Client: My target is a DUF4760 domain-containing protein from Algibacter, possibly just one domain of it.

Target sequence: MGTYWLITAIILGAIFTYLNNQKKFVDSFYKNLTDEQLYKETIIILNKILALHDKNSDFIYSGLEDYDDLKQTISVYKESLIKYNFETILKLRSDFAPTGLFQELSIQNEWTEAYTELVDKFNIIYNTIEERLKNYS

Starting minibinder, 83 residues: SEEFIEELFELAEEIDEILEDAFNGNGDYPDVKEEIKGPLRKLIILIASEKAEDDDDPGITEEQLEEIVELIVEIVELILDDQ

Modelled complex:
Amino acid sequence: MGTYWLITAIILGAIFTYLNNQKKFVDSFYKNLTDEQLYKETIIILNKILALHDKNSDFIYSGLEDYDDLKQTISVYKESLIKYNFETILKLRSDFAPTGLFQELSIQNEWTEAYTELVDKFNIIYNTIEERLKNYS
Amino acid sequence: SEEFIEELFELAEEIDEILEDAFNGNGDYPDVKEEIKGPLRKLIILIASEKAEDDDDPGITEEQLEEIVELIVEIVELILDDQ
């Protein structure tokens, strides 16, 4: 009862903060996640990319053969992300880079607006994980 | 304004009731996520339009609205999972 009003107050605070400075709020959201949560958020991004395609999608310029190949690629990424494999994060950075797999897929399959949002979120995740790894050393 | 405050509390109370009902075993987390989205969108639109101070300016784009709704749902999930 009173506990749920606290959650509601947090929601109100989040709304006001977001409206005041969208970029700062989004950056702070990801930067305050645990390593486990950051890898889970990366998996969520991959699931969203997969959901944007089907067997009729265009893969000609991607280096992938078909939709099953995309599914397998994402499945392999997800299995390694569950184990917190940073090498997979580095491979994903290449896939999100200019001319990378996900940028090419977004152009071929007309989801470039969603791509912009997903790459921005991934870059925040990548920078956060990378900075934490530097501080451990 | 007094009207803004009253509307804000009404929407906040609606969200609080949804959370209370779901937590007390009246539903599961997928249902909570969908049930709070309606009042949550109204609450965001109310606050955004008040900040804009122009009656014709909604104060938020549809892309921003979808983004903040998703992020808040994730925040709620994180809080509830810690319970």
């Amino acid at each position: 009862m009173g506990t749920y009003w606290l959650i509601t107050a947090i929601i109100l605070g989040a709304i006001f903060t977001y409206l005041n400075n969208q970029k700062k709020f989004v950056d702070s959201f990801y930067k305050n996640l645990t390593d486990e949560q950051l890898y889970k958020e990366t998996i969520i991004i991959l699931n969203k990319i997969l959901a944007l395609h089907d067997k009729n999608s265009d893969f000609i310029y991607s280096g992938l053969e078909d939709y099953d190949d995309l599914k397998q690629t994402i499945s392999v990424y997800k299995e390694s992300l569950i184990k917190y494999n940073f090498e997979t994060i580095l491979k994903l950075r290449s896939d999100f880079a200019p001319t990378g797999l996900f940028q090419e897929l977004s152009i071929q399959n007309e989801w470039t607006e969603a791509y912009t949002e997903l790459v921005d979120k991934f870059n925040i995740i990548y920078n956060t994980i990378e900075e934490r790894l530097k501080n451990y050393s | 304004s007094e009207e803004f405050i009253e509307e804000l509390f009404e929407l906040a109370e609606e969200i609080d009731e949804i959370l209370e009902d779901a937590f007390n075993g009246n539903g599961d987390y997928p249902d909570v996520k969908e049930e709070i989205k309606g009042p949550l969108r109204k609450l965001i639109i109310l606050i955004a339009s008040e900040k804009a101070e122009d009656d014709d300016d909604p104060g938020i784009t549809e892309e921003q609205l979808e983004e903040i709704v998703e992020l808040i749902v994730e925040i709620v999930e994180l809080i509830l999972d810690d319970q």

What is the site like?

Consultant: It is mostly helical, with a hydrophobic stretch running from target Tyr4 to Phe29 and charged residues such as Glu41 and Lys48 alongside. Three binder helices lie against it. All structures and effects on binding here are computed rather than measured, reflecting how a prediction model judges the interface. Each design adds binder mutations to the best one so far, the baseline.

Client: What does Asp16Asn do in the first helix?

Consultant: It is predicted to be neutral and is not kept. Both side chains touch target Tyr4 and Trp5 and hydrogen-bond to the Trp5 backbone, so the negative charge seems dispensable.

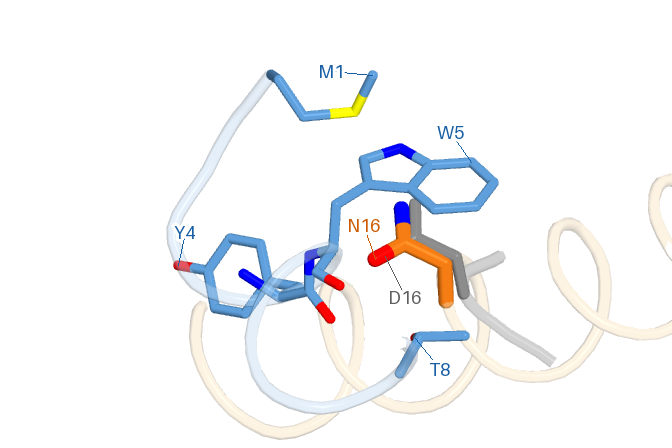
Asp16Asn, with the old side chain gray, the new one orange, and target Met1, Tyr4, Trp5 and Thr8 blue. Dashes in these pictures mark polar contacts in a single prediction; the text goes by what most predictions agree on, which may be fewer bonds.

Client: And Ile79Leu, in the third helix?

Consultant: It comes out level in the prediction, so the baseline stays. Leucine branches farther from the backbone but rests against the same hydrophobic target residues, Ile7 and Ile10.

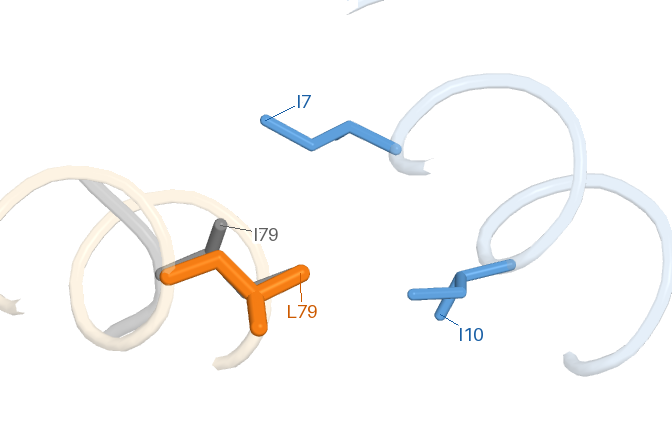
Ile79Leu beside target Ile7 and Ile10.

Client: What about Ala12Glu and Ile15Glu in the first helix, with Ile44Tyr in the second?

Consultant: That design is expected to be a far weaker binder and is dropped. In the baseline, binder Ala12 meets target Trp5, binder Ile15 grazes target Thr8 and Ile11, and binder Ile44 sits against target Ile15. The mutant cannot be placed reliably. New charges near a greasy surface or the bulky tyrosine could be responsible, but their effects cannot be separated.

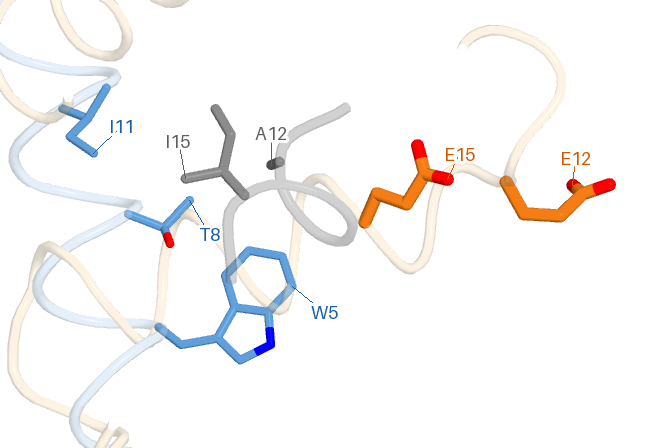
Ile15Glu and Ala12Glu laid onto the baseline pose, near target Trp5, Thr8 and Ile11.

Client: How does Ile68Leu fare in the third helix?

Consultant: The computed effect is neutral, and isoleucine stays. Leucine keeps contact with target Tyr18 while exchanging target Phe25 for Ile15, apparently an even hydrophobic trade.

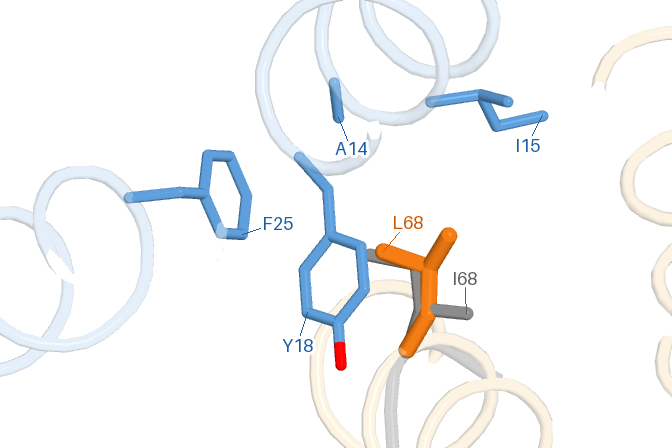
Ile68Leu among target Ala14, Ile15, Tyr18 and Phe25.

Client: Suppose Leu43Ile, Ile72Val and Glu74Gln come together?

Consultant: They are computed to be strongly unfavorable and are discarded. Originally, Leu43 touches target Leu12 and Ile15, Ile72 covers target Ile11, Ala14 and Ile15, and Glu74 lies against target Phe29, near Glu41. No dependable complex emerges afterward. Reshaping one side chain and shortening another around target Ile15 may loosen the packing, though no single mutation can be blamed.

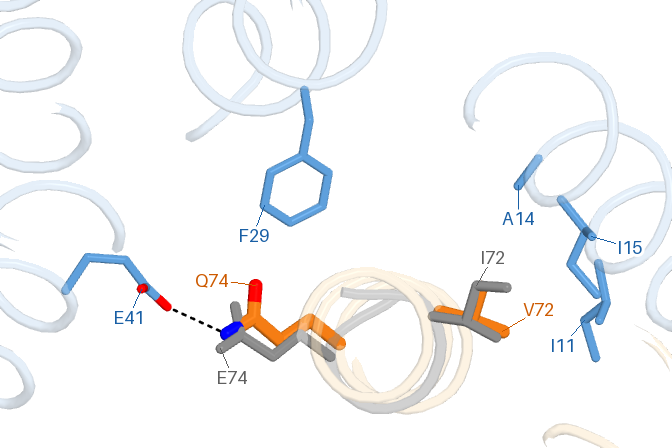
Ile72Val and Glu74Gln with target Ile11, Ala14, Ile15, Phe29 and Glu41.

Client: What happens with Leu19Phe, Ile72Phe and Leu80His?

Consultant: This design comes out far behind in the prediction, so the baseline holds. Binder Leu19 normally rests on target Ile7, which binder Leu80 only brushes, while Ile72 fits against the target helix. The mutant's placement is too uncertain to read contacts from. Rigid rings might crowd a surface that suits aliphatic side chains.

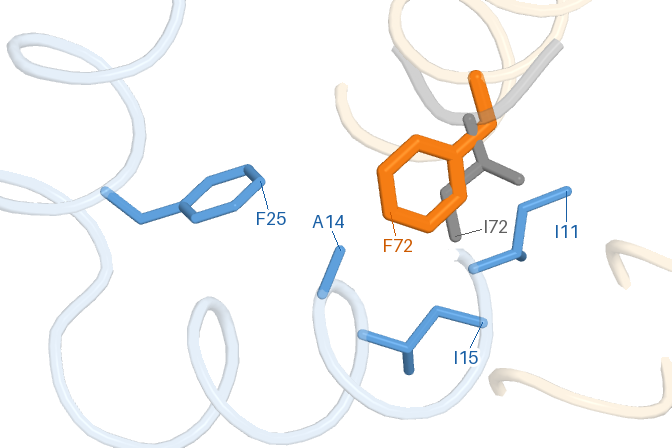
Ile72Phe with target Ile11, Ala14, Ile15 and Phe25.

Client: And Ile47Val and Lys51Arg in the second helix, plus Gln64Phe in the third?

Consultant: The set is predicted to be severely deleterious and is not kept. In the baseline, Ile47 touches target Ile15, Phe16 and Leu19, Lys51 also reaches that leucine, and Gln64 hydrogen-bonds to target Gln22. Phenylalanine cannot make that side-chain bond, which is one possible cause, but the design has no trustworthy pose to check this against.

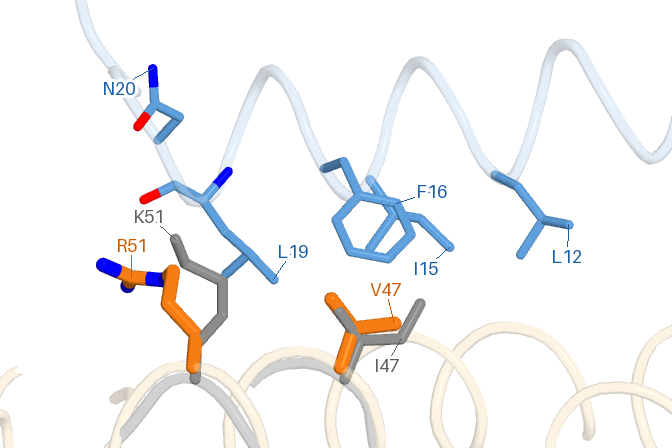
Ile47Val and Lys51Arg laid onto the baseline pose, near target Ile15, Phe16, Leu19 and Asn20.

Client: What do Leu71Phe and Glu74Arg do in the third helix?

Consultant: They come out ahead in the prediction, and this design becomes the baseline. Leu71 touches target Phe25 and Phe29, whereas the larger phenylalanine also reaches Val26, Tyr30 and Lys121, filling out an aromatic patch. At binder position 74, a glutamate close to the similarly charged target Glu41 gives way to an arginine that forms a salt bridge with it.

There are apparent costs. Arg74 sits near the positive target Lys48 and Lys121, binder Gln64 loses its contacts with target Tyr18, and binder Ile68 leaves target Phe25. Broader packing and better charge pairing plausibly outweigh these, although the credit belongs to the pair.

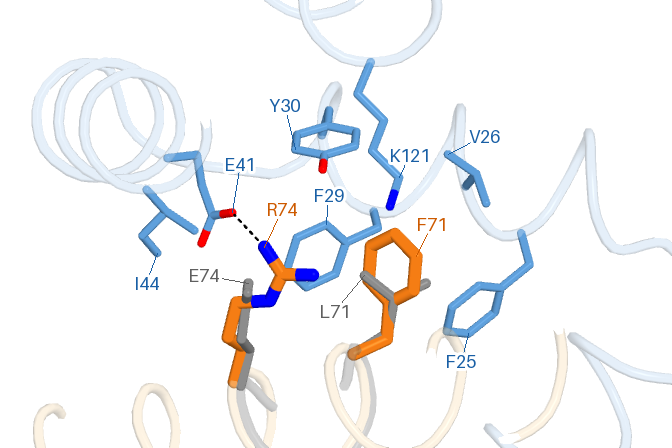
Leu71Phe and Glu74Arg with target Phe25, Val26, Phe29, Tyr30, Glu41 and Lys121.

Client: From there, what about Ile47Leu?

Consultant: It is computed to be favorable and is carried forward. Leucine keeps target Ile15 and Phe16 but gives up Leu19. Elsewhere, binder Gln64 regains its packing and backbone hydrogen bond with target Tyr18, Ile68 returns to target Phe25, and Arg74 is no longer close to target Lys48. The local contacts do not explain the gain, which may come from how the third helix settles.

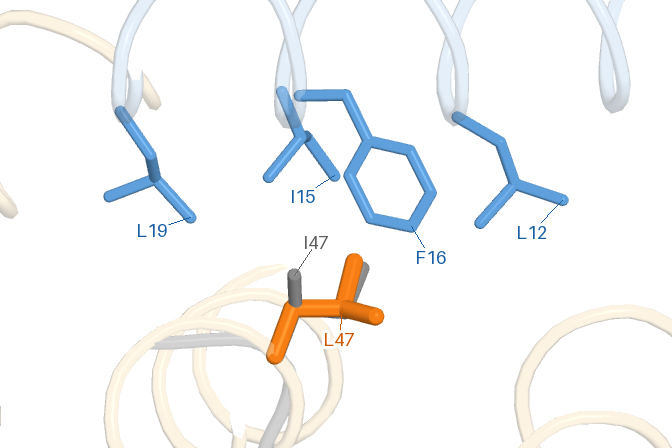
Ile47Leu beside target Leu12, Ile15, Phe16 and Leu19.

Client: How does Glu20Val compare, in the first helix?

Consultant: Predicted binding is about the same, so glutamate stays. Either residue leans on target Tyr4, and a more hydrophobic partner for that ring brings no evident advantage.

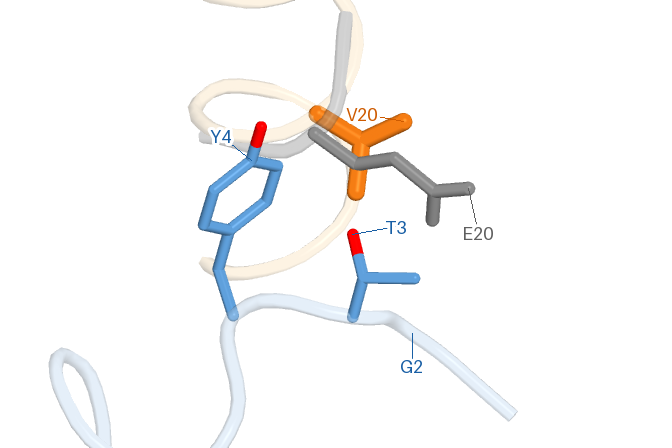
Glu20Val near target Gly2, Thr3 and Tyr4.

Client: What about Asp16Asn combined with Leu78Ile and Ile79Lys?

Consultant: This design is expected to be a stronger binder, and all three mutations enter the baseline. Asn16 keeps aspartate's contact with target Tyr4 and its bond to the Trp5 backbone, while adding packing against Trp5 and a hydrogen bond to target Thr8. An amide can both donate and accept hydrogen bonds, which may suit that spot.

Binder position 78 still touches target Gln37. Lys79 loses target Ile10 but retains Ile7, presumably through its hydrocarbon stem. Since Asp16Asn alone is neutral in the starting design, the gain cannot simply be assigned to it.

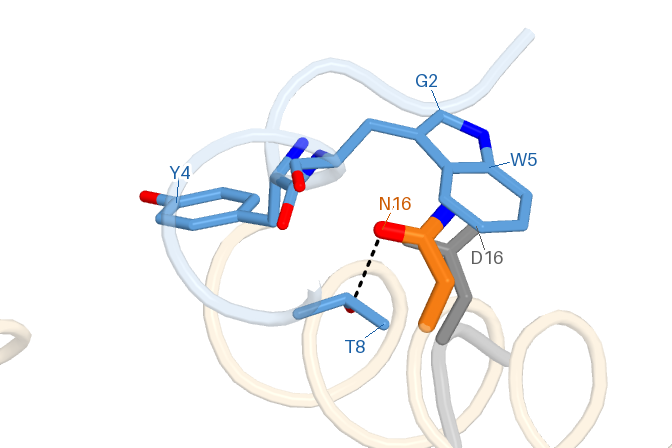
Asp16Asn with target Gly2, Tyr4, Trp5 and Thr8.

Client: And Gly25Asn, in a loop, together with Ile68Leu?

Consultant: The pair is predicted to be neutral and is left out. Binder position 25 has no consistent target contact either way. Leu68 adds target Ile15 to Tyr18 and Phe25, and binder Gln83 picks up target Thr3, so extra contacts need not improve a design.

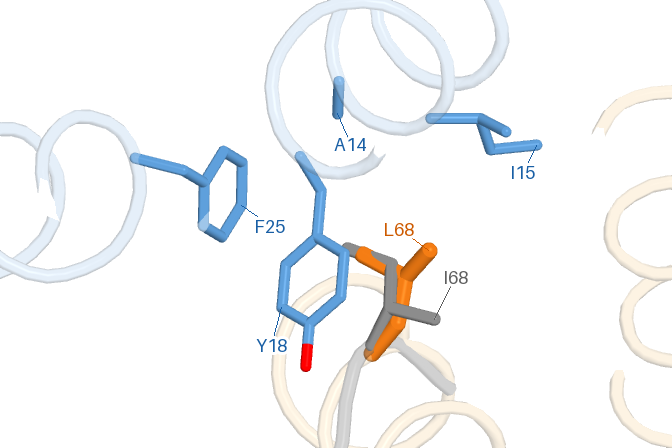
Ile68Leu against target Ala14, Ile15, Tyr18 and Phe25.

Client: What if Ile68Leu accompanies the reversal Leu47Ile?

Consultant: The prediction puts it level with the baseline, which stands. Leu47 now touches only target Ile15, and isoleucine adds Phe16 and Leu19. Leu68 trades target Phe25 for Ile15, and binder Lys51 loses target Asn20. Leucine's earlier advantage at position 47 may therefore depend on the surrounding sequence.

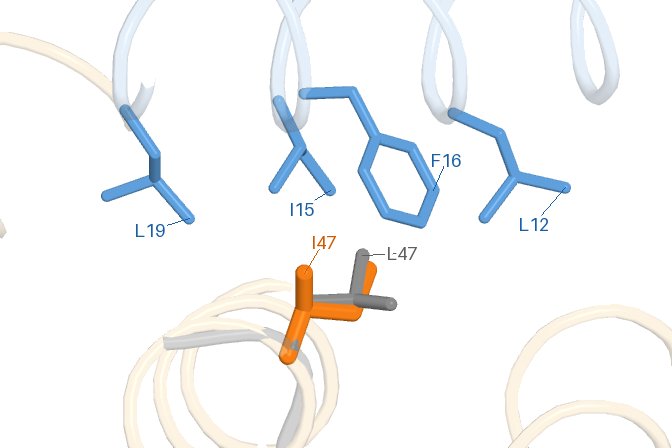
Leu47Ile beside target Leu12, Ile15, Phe16 and Leu19.

Client: How do Glu20Lys and Phe23Tyr fare in the first helix?

Consultant: They are computed to make little difference, and neither is adopted. Lys20 rests on target Tyr4, which the glutamate only skims in this baseline, while the binder's ring at 23 shifts from target Tyr4 to Thr3. This edge seems to tolerate either charge.

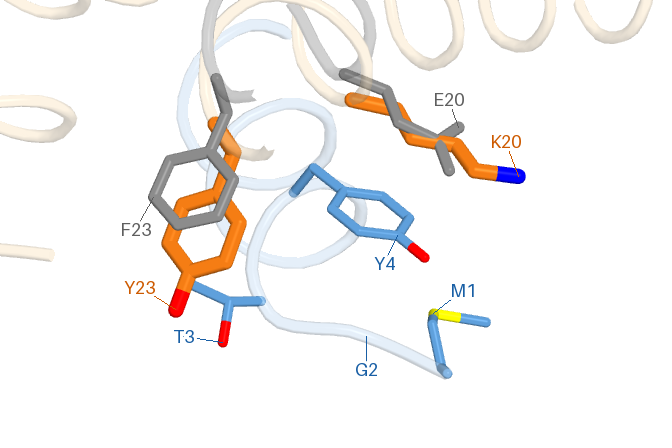
Phe23Tyr and Glu20Lys near target Met1, Gly2, Thr3 and Tyr4.

Client: What about Glu13Asp with Leu47Val?

Consultant: Binding is expected to be similar, so the baseline is unchanged. The shorter acid in the first helix still meets target Trp5. Val47 touches target Phe16 and Leu19 as well as Ile15, while Lys51 loses target Asn20. Valine's acceptability here suggests it does not, by itself, explain the large setback with Lys51Arg and Gln64Phe.

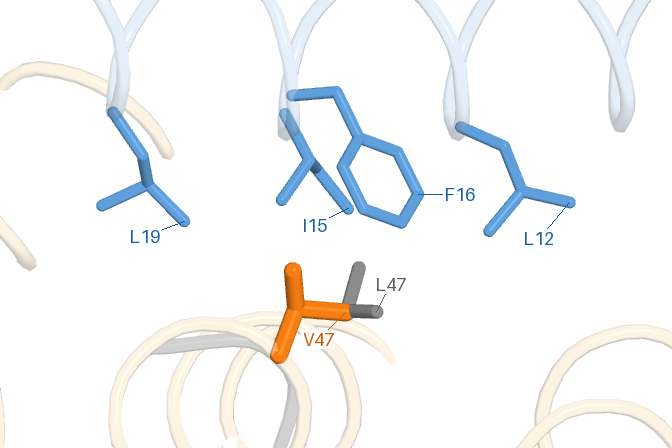
Leu47Val with target Leu12, Ile15, Phe16 and Leu19.

Client: And Phe23Tyr paired with Ile68Leu?

Consultant: That comes out even in the prediction and is set aside. Tyrosine keeps the contact with target Tyr4, and leucine adds target Ile15 while retaining Tyr18 and Phe25. Both largely preserve the original chemistry.

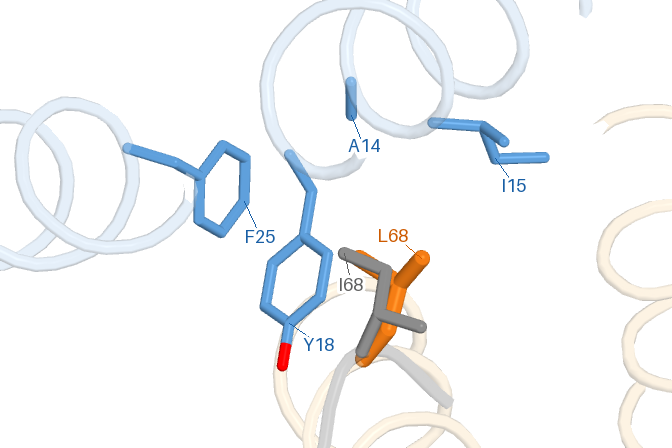
Ile68Leu near target Ala14, Ile15, Tyr18 and Phe25.

Client: What does Phe23Tyr do alone?

Consultant: It is predicted to be neutral, and phenylalanine remains. Both rings lie against target Tyr4, and the added hydroxyl finds no hydrogen-bond partner on the target.

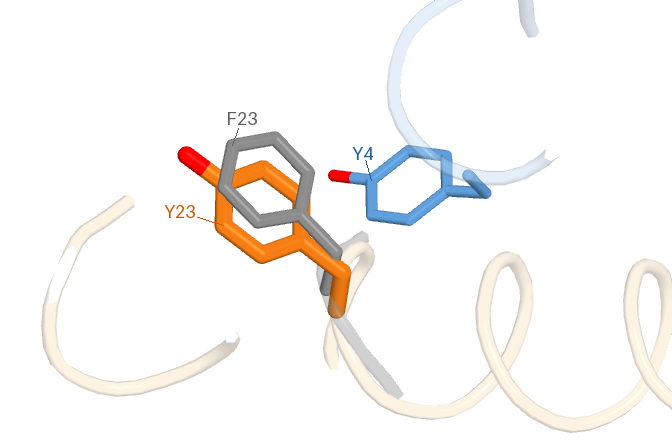
Phe23Tyr beside target Tyr4.

Client: How about Glu63Ser and Ile68Leu, both in the third helix?

Consultant: Computed binding hardly changes, so neither is kept. Binder position 63 makes no lasting target contact as glutamate or serine, which may be why removing the charge matters little. Leu68 again adds target Ile15 without apparent benefit.

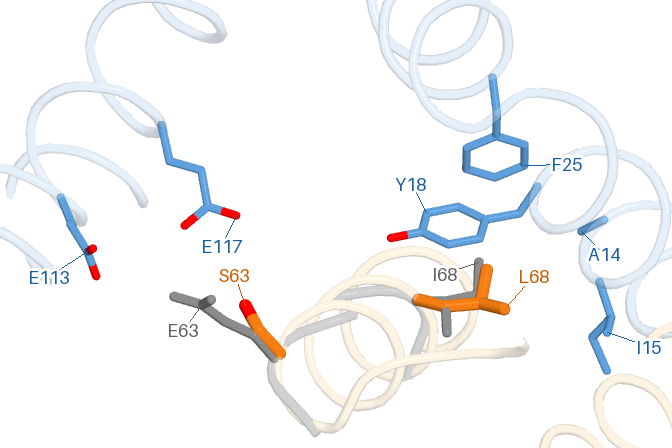
Ile68Leu and Glu63Ser with target Ile15, Tyr18, Phe25, Glu113 and Glu117.

Client: And Ile72Leu?

Consultant: It is expected to bind about as well, and isoleucine stays. Both isomers touch target Ile11 and Ile15, and binder Leu40 gains a contact with that Ile11. An aliphatic side chain of equal size appears to fit.

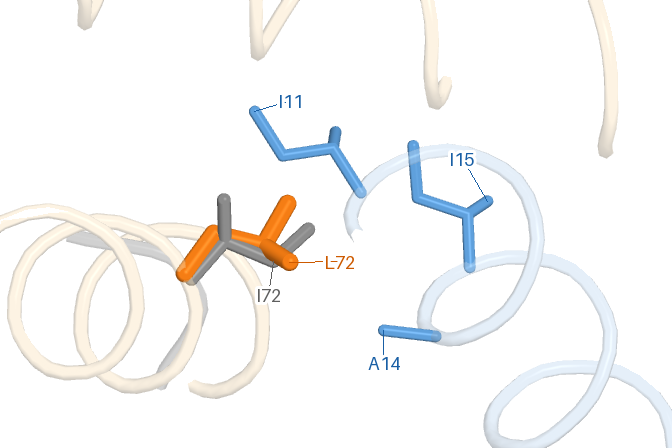
Ile72Leu against target Ile11, Ala14 and Ile15.

Client: Which design is best overall?

Consultant: The one carrying Asp16Asn, Ile47Leu, Leu71Phe, Glu74Arg, Leu78Ile and Ile79Lys. It comes out far ahead of the start in the prediction, with a confidently modelled interface.

Final sequence: SEEFIEELFELAEEINEILEDAFNGNGDYPDVKEEIKGPLRKLIILLASEKAEDDDDPGITEEQLEEIVEFIVRIVEIKLDDQ

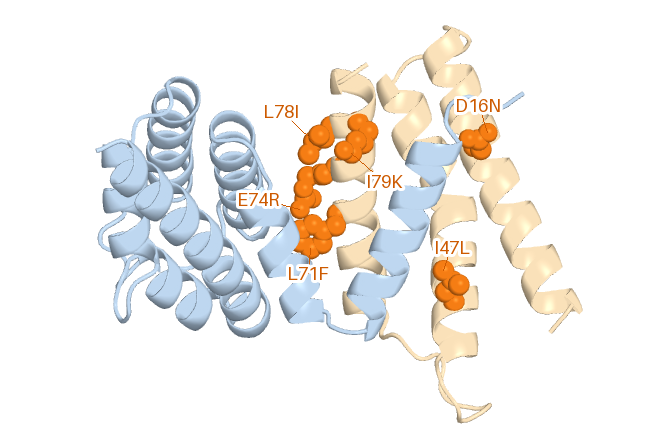
The whole final complex, with the target pale blue, the binder pale orange and side chains that differ from the start as orange spheres.

Client: So what does this target want from a binder?

Consultant: The predictions favor aliphatic side chains at binder positions 43, 44, 47, 72 and 76, covering target Ile11, Leu12 and Ile15. They favor Phe71 on the target's aromatic patch together with Arg74 opposite target Glu41. Around that core, binder Gln64 and Glu67 hydrogen-bond to target Tyr18 and Gln22, and binder Glu67 and Glu70 pair with target Lys121 and Lys48, respectively. Asn16, bonding to target Trp5 and Thr8, is favored in company with Ile78 and Lys79.

Binder positions 20 and 63 look permissive, 23 accepts phenylalanine or tyrosine, and 68 and 72 take leucine or isoleucine. The predictions argue against combinations that put acids at 12 and 15 with a ring at 44, shrink or enlarge 72, or replace the polar Gln64 with a ring, though each warning comes from several mutations made at once.